Interviewer: Which surface does the binder cover on our target, an AraC family transcriptional regulator from Listeriaceae?

The target sequence is: PKKEAATSSKTSGEHKEIKQAIRYIKKNIHRSITLEEVANHVYLSPFYLSKLFKNELNINFINYVNEQKMLYAKEQLEKSDWAVHTIAKNLGFSRASYFCKVFKKEFKMTPKEYRDSLK

The starting nanobody is: QVQLQESGGGLVQAGGSLRLSCTASGRTSRIYAMGWFRQAPGKEREFVATVRLVSGITDYADSVKGRFTISRDNAKNTVYLQMNSLKPEDTAVYYCAASRAVSGSRASDYAYWGQGTQVTVSS

Folding the sequences together gives this model.
Amino acid sequence: PKKEAATSSKTSGEHKEIKQAIRYIKKNIHRSITLEEVANHVYLSPFYLSKLFKNELNINFINYVNEQKMLYAKEQLEKSDWAVHTIAKNLGFSRASYFCKVFKKEFKMTPKEYRDSLK
Amino acid sequence: QVQLQESGGGLVQAGGSLRLSCTASGRTSRIYAMGWFRQAPGKEREFVATVRLVSGITDYADSVKGRFTISRDNAKNTVYLQMNSLKPEDTAVYYCAASRAVSGSRASDYAYWGQGTQVTVSS
Repeated sequence: PKKEAATSSKTSGEHKEIKQAIRYIKKNIHRSITLEEVANHVYLSPFYLSKLFKNELNINFINYVNEQKMLYAKEQLEKSDWAVHTIAKNLGFSRASYFCKVFKKEFKMTPKEYRDSLK
Repeated sequence: QVQLQESGGGLVQAGGSLRLSCTASGRTSRIYAMGWFRQAPGKEREFVATVRLVSGITDYADSVKGRFTISRDNAKNTVYLQMNSLKPEDTAVYYCAASRAVSGSRASDYAYWGQGTQVTVSS
């Protein structure tokens, strides 16, 4: 049931599979998401989907998912009083320490520091 | 909804510089990327530059590489386009655009648009 998407031209960026993958990622942002499951959802091999992300979006799959999760985390820090570990859990991170590391890498401050800066 | 407001356009002599700003307001916390497009009279709107707001990774049209720099200030919900070594060919209305999903080079990748700011480069 897996297939390589047919290459129809050198013009890219509007592949339906990429749009479907992005929708799937956003719908499932509250849990761990693997390349394999998204590839299965859009009927592509994991290898081909990985290449589509790199070639069409200039970002590898895992980094794309993490960037989207960090945006959702930022929103929750702004709009809720949920504990940082709860936010991390609700985004599918098994350890809050790793979540904080990723967040700090991307936003240059910890989630606590970010929330405190909103005063 | 997201509202985008450009500023910084104007008239400049060839070889000069301008810095454009675009400030986002409204539901800005989930904007994935912001960028700039431009449209000269009688031509289609064309990609100029984009930046991913989380990572800061950028992309540029070939025609502006080395001359233009896009940057972001997430605290101010603002992106900037520093335009150096301006040429008459850079004359256009410059539009800010935002996407919640991708940082592509096609206008269809962006759901939110500003009203545009005129840049005129005289020879």

Designer: It covers a mostly helical face, where tyrosines and leucines lie among charged side chains. All structures and outcomes here are computed predictions, and none comes from an experiment. Numbering runs sequentially along each chain rather than following an antibody scheme.

Interviewer: What does Tyr32Arg, in the binder's CDR1, do to the starting design?

Designer: Predicted affinity falls sharply. Tyr32 rests against the target's Tyr64, Glu67 and Leu71 and hydrogen bonds to Glu67. Arginine could in principle pair with that glutamate, but the variant cannot be placed reliably, perhaps because it lacks the ring.

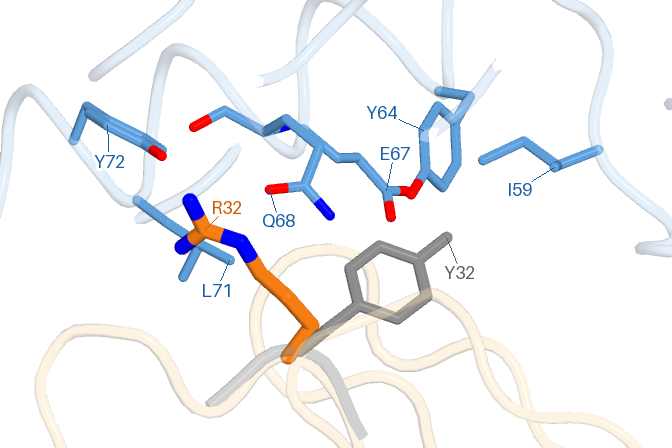
Tyr32Arg is overlaid on the earlier pose, with the old side chain gray, the new one orange, and target residues including Tyr64, Glu67 and Leu71 blue. The close-ups each come from a single predicted structure, whose polar contacts are dashed; the discussion ignores those that don't recur across predictions.

Interviewer: And Tyr32Met at the same position?

Designer: It is strongly disfavored by the calculation, and no dependable binding arrangement emerges. Methionine is hydrophobic, but has neither a flat ring nor a hydroxyl for the target's Glu67, which suggests that hydrophobicity alone is insufficient here.

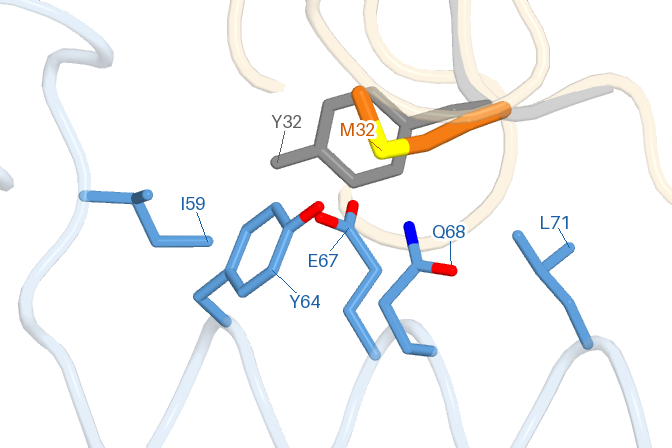
Tyr32Met is shown with target residues Tyr64, Glu67 and Leu71.

Interviewer: How about Tyr32Val?

Designer: That is predicted to be very harmful, leaving the binder's placement uncertain. Valine is probably too short to cover the target's Tyr64 and Leu71, and its side chain cannot hydrogen bond. Tyr32 stays.

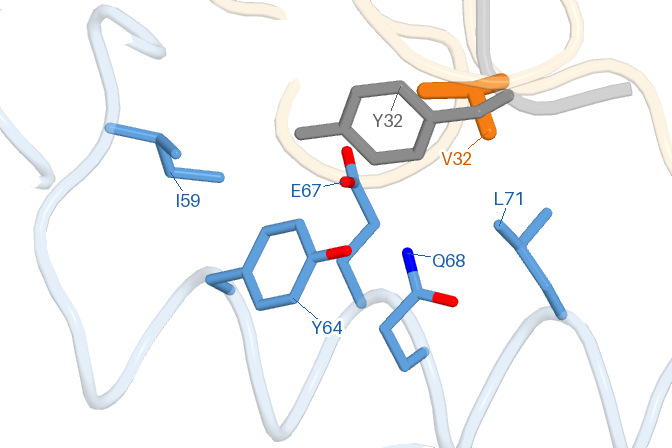
Tyr32Val appears beside the target's Tyr64, Glu67 and Leu71.

Interviewer: In CDR2, what happens with Val54Lys?

Designer: Predicted affinity falls steeply. Val54 nestles against the target's Glu67, Leu71 and Glu106. Those glutamates might seem to invite a lysine, but no trustworthy complex results. My inference is that this spot suits a compact nonpolar group, despite the charges around it.

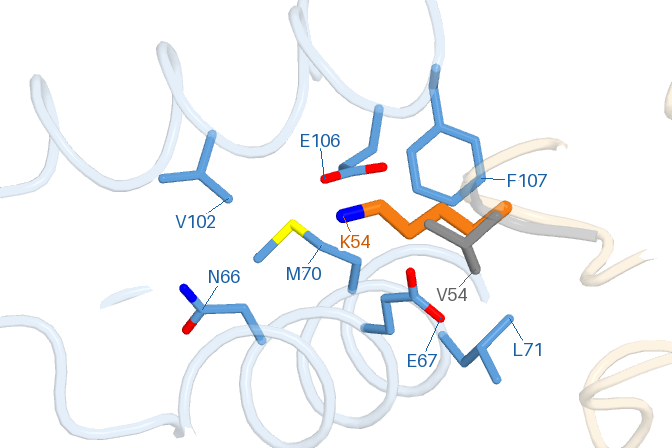
Val54Lys is overlaid on the earlier pose near the target's Glu67, Met70, Leu71 and Glu106.

Interviewer: What about Ser29Glu in CDR1?

Designer: The calculation heavily disfavors it. Ser29 lies against the target's Glu75, so a glutamate would bring extra bulk and a like charge. Repulsion is plausible, though the variant's position is too uncertain to show it.

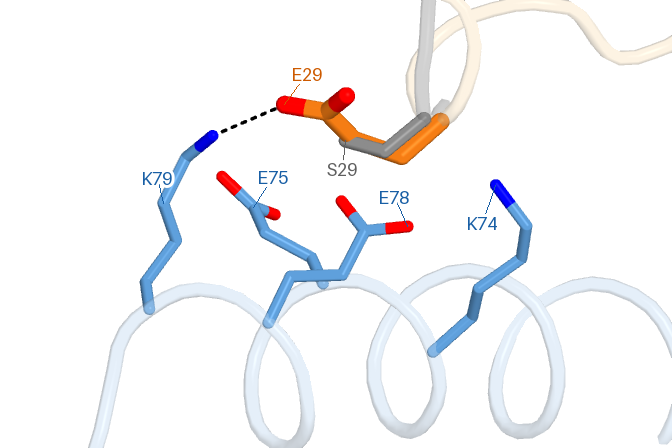
Ser29Glu is drawn with the target's Lys74, Glu75, Glu78 and Lys79.

Interviewer: How does Arg52Tyr in CDR2 fare?

Designer: Predicted affinity falls a long way. Arg52 reaches a target loop, hydrogen bonding to the backbone of Asn58 and leaning on Ile59. A stiff ring may be unable to copy that reach, and the design finds no convincing fit.

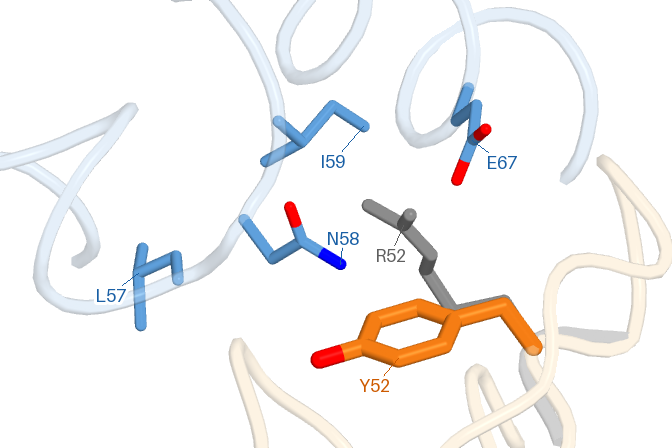
Arg52Tyr is overlaid on the earlier pose beside the target's Leu57, Asn58 and Ile59.

Interviewer: And Ser55His, in the same loop?

Designer: It is predicted to be very harmful. Ser55 hydrogen bonds to the target's Glu67. Histidine's larger ring may crowd that site, but there is no reliable structure to confirm this. The starting nanobody remains the best design so far.

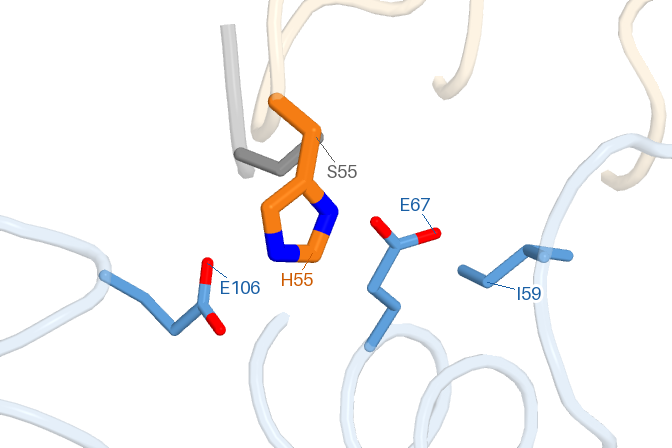
Ser55His is shown with the target's Ile59, Glu67 and Glu106.

Interviewer: What does Arg100Gly do in CDR3?

Designer: Predicted affinity rises, making this the best design so far. Position 100 hydrogen bonds through its backbone to the target's Lys26 and Gln68, and glycine preserves that. Elsewhere, the binder's framework residue Asn77 gains a hydrogen bond to the target's Lys74. Removing a bulky positive side chain near Lys26 may let the binder settle more comfortably.

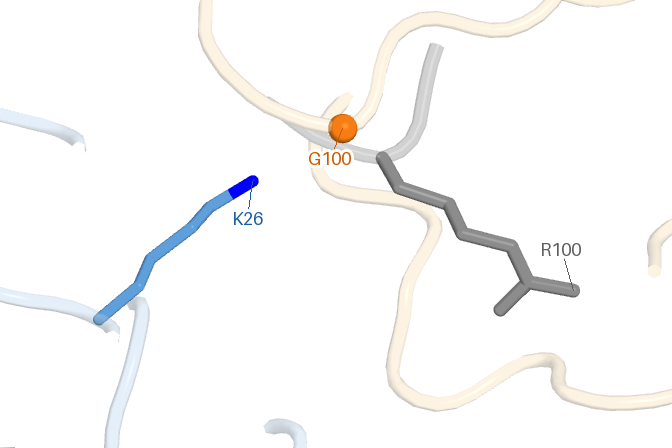
Arg100Gly appears beside the target's Lys26.

Interviewer: With Gly100 carried forward, what about Val54Ile in CDR2?

Designer: It is disfavored by the calculation, so valine stays. In this design Val54 touches the target's Glu67, Met70, Leu71, Glu106 and Phe107, and isoleucine touches the same set. The contacts don't explain the drop, although a tight space would fit both this result and the lysine one.

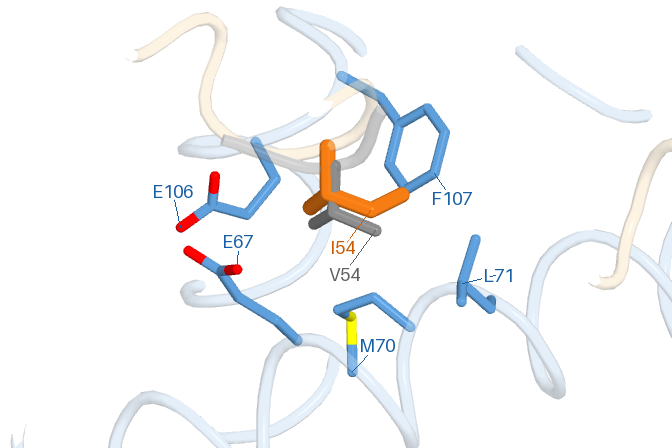
Val54Ile is drawn among the target's Glu67, Met70, Leu71, Glu106 and Phe107.

Interviewer: And Arg52Val, also in CDR2?

Designer: Predicted affinity falls far below that of the best design so far, with no credible placement. Valine's side chain cannot hydrogen bond to the target's Asn58 backbone and may fall short of Ile59. Together with tyrosine, it suggests that a long, flexible donor suits this position.

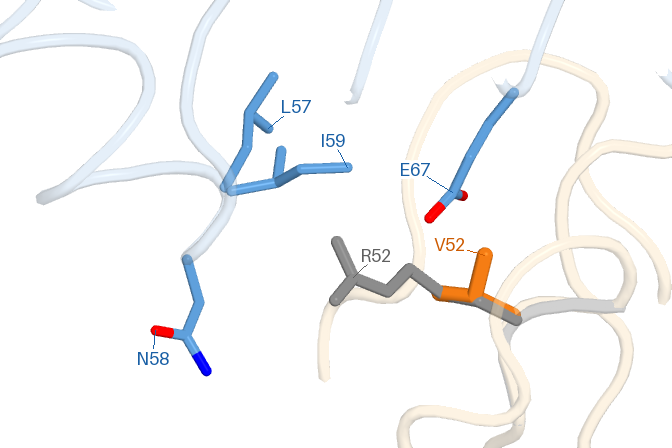
Arg52Val is overlaid on the earlier pose near the target's Leu57, Asn58 and Ile59.

Interviewer: What comes of Arg106Gly in CDR3?

Designer: It is predicted to be harmless, but brings no gain and is not kept. Arg106 hydrogen bonds to the target's His15, whereas glycine makes no lasting contact. That bond apparently contributes little.

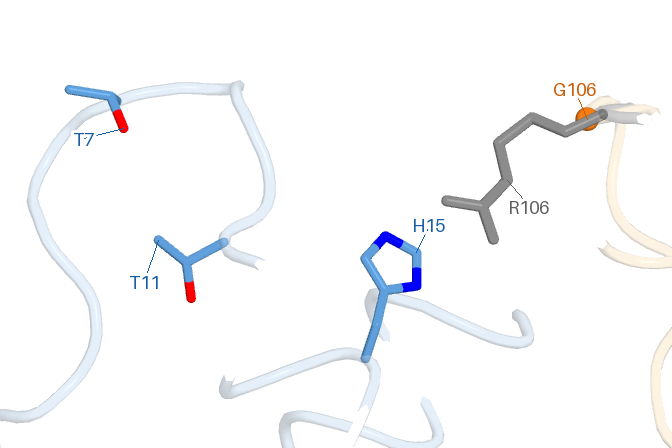
Arg106Gly is shown with the target's Thr7, Thr11 and His15.

Interviewer: How about Ala101Ser, in the same loop?

Designer: The calculation favors it, and it joins Gly100 in the best design so far. Both alanine and serine touch the target's Ile22 and make a backbone hydrogen bond to its Tyr64. Serine adds a polar hydroxyl, but the unchanged contacts leave the gain unexplained.

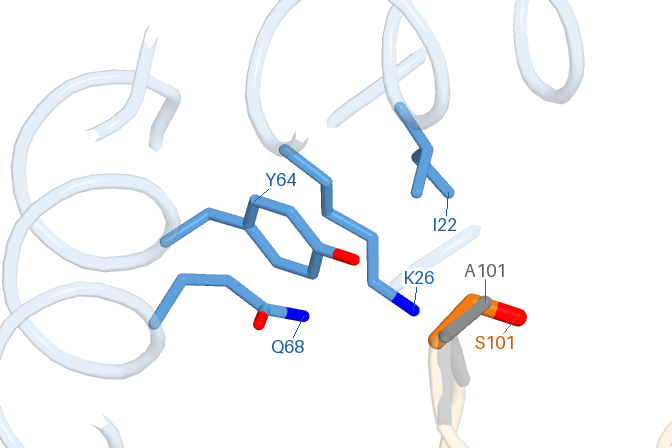
Ala101Ser appears with the target's Ile22, Lys26, Tyr64 and Gln68.

Interviewer: What happens with Asp109Pro, further along CDR3?

Designer: Predicted affinity falls sharply, so aspartate stays. Asp109 has no persistent contact with the target here, yet with proline the complex becomes uncertain. Proline restricts the backbone and removes its amide hydrogen, so it may distort the loop that presents other binding residues.

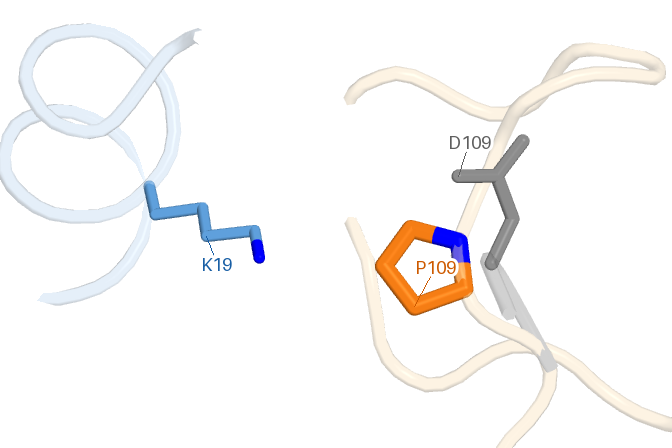
Asp109Pro is overlaid on the earlier pose with the target's Lys19.

Interviewer: And Ser101Gly in that loop?

Designer: It is predicted to be helpful and gives a new best design so far. Glycine keeps the backbone hydrogen bond to the target's Tyr64 but no longer touches Ile22. The binder's Arg106 picks up a bond to the target's His15, while its Arg52 loses contact with the target's Asn58 and Ile59, and its Ser55 loses the bond to Glu67. These trades don't obviously add up to a gain. Nor is smaller simply better, since serine outdid alanine. Perhaps both replacements allow a backbone shape that alanine adopts less readily.

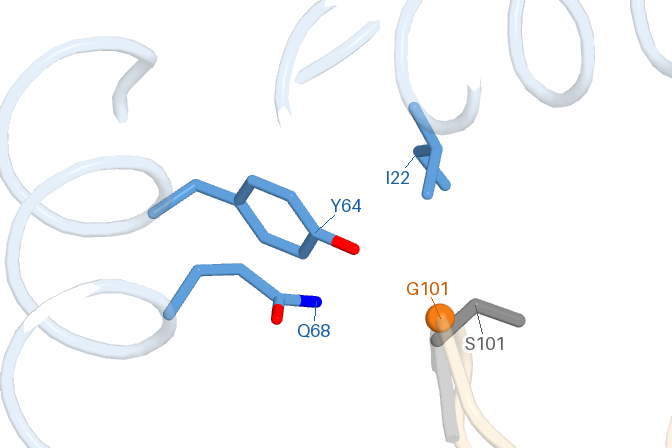
Ser101Gly is drawn with the target's Ile22, Tyr64 and Gln68.

Interviewer: With Gly100 and Gly101 in place, what does Arg106Phe do in CDR3?

Designer: Predicted affinity falls, and arginine is retained. The hydrogen bond to the target's His15 gives way to contact with its Lys10 and Thr11. Since glycine was tolerated, the lost bond is an unlikely cause. More probably, a bulky hydrophobic ring suits this polar stretch poorly.

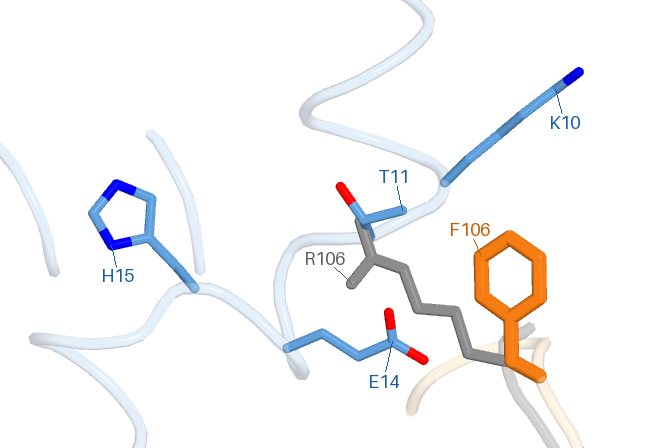
Arg106Phe is shown near the target's Lys10, Thr11, Glu14 and His15.

Interviewer: How does Arg27Gly in CDR1 fare?

Designer: Predicted affinity is essentially unchanged, and the substitution is not adopted. Arg27 only grazes the target's Glu75 and Lys79, and glycine just brushes Glu75. The binder's Gly26 loses a backbone hydrogen bond to Lys79, while its Val54 gains contact with the target's Phe107 and its Ser55 bonds to Glu67 again. Those shifts may cancel out.

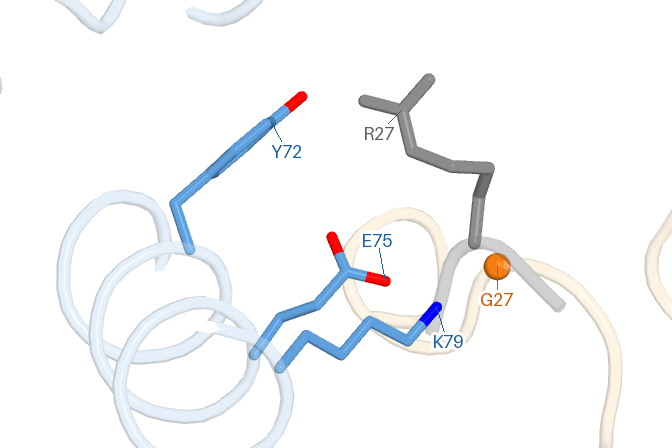
Arg27Gly appears with the target's Tyr72, Glu75 and Lys79.

Interviewer: Which design is best overall?

Designer: The one carrying Arg100Gly and Ala101Gly, the latter reached by way of serine. The calculation strongly favors it over the start, and its interface is predicted with confidence.

Its sequence is: QVQLQESGGGLVQAGGSLRLSCTASGRTSRIYAMGWFRQAPGKEREFVATVRLVSGITDYADSVKGRFTISRDNAKNTVYLQMNSLKPEDTAVYYCAASGGVSGSRASDYAYWGQGTQVTVSS

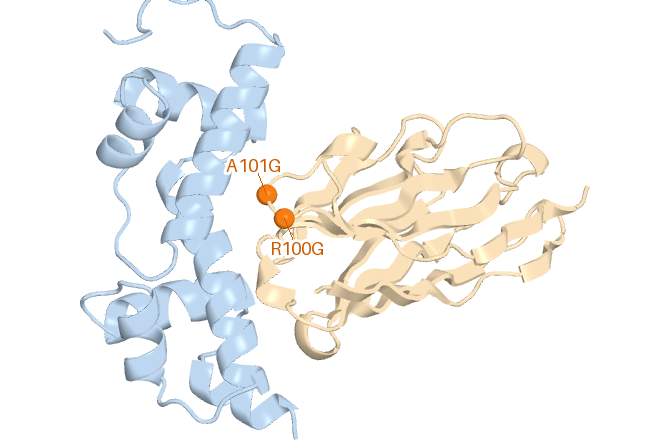
The whole final complex shows the target in pale blue and the binder in pale orange, with orange spheres marking Arg100Gly and Ala101Gly.

Interviewer: So what does this target want from a binder?

Designer: The predictions favor a hydrogen-bonding aromatic, Tyr32, against the target's Tyr64, Glu67 and Leu71, and a compact nonpolar Val54 beside its Met70 and Leu71. They favor small serines at binder positions 29 and 55, and a long donor, Arg52, which in the final design reaches the backbone of the target's Leu57. In CDR3 they prefer glycines at 100 and 101, whose backbone bonds to the target's Lys26, Gln68 and Tyr64. The framework's Asn74 and Asn77 also engage the target's Lys74, though no substitution tests them.

The predictions disfavor replacing the binder's Tyr32 or Arg52, enlarging Val54 or Ser55, and putting an acid at 29, phenylalanine at 106 or proline at 109. The binder's arginines at 27 and 106 appear individually dispensable.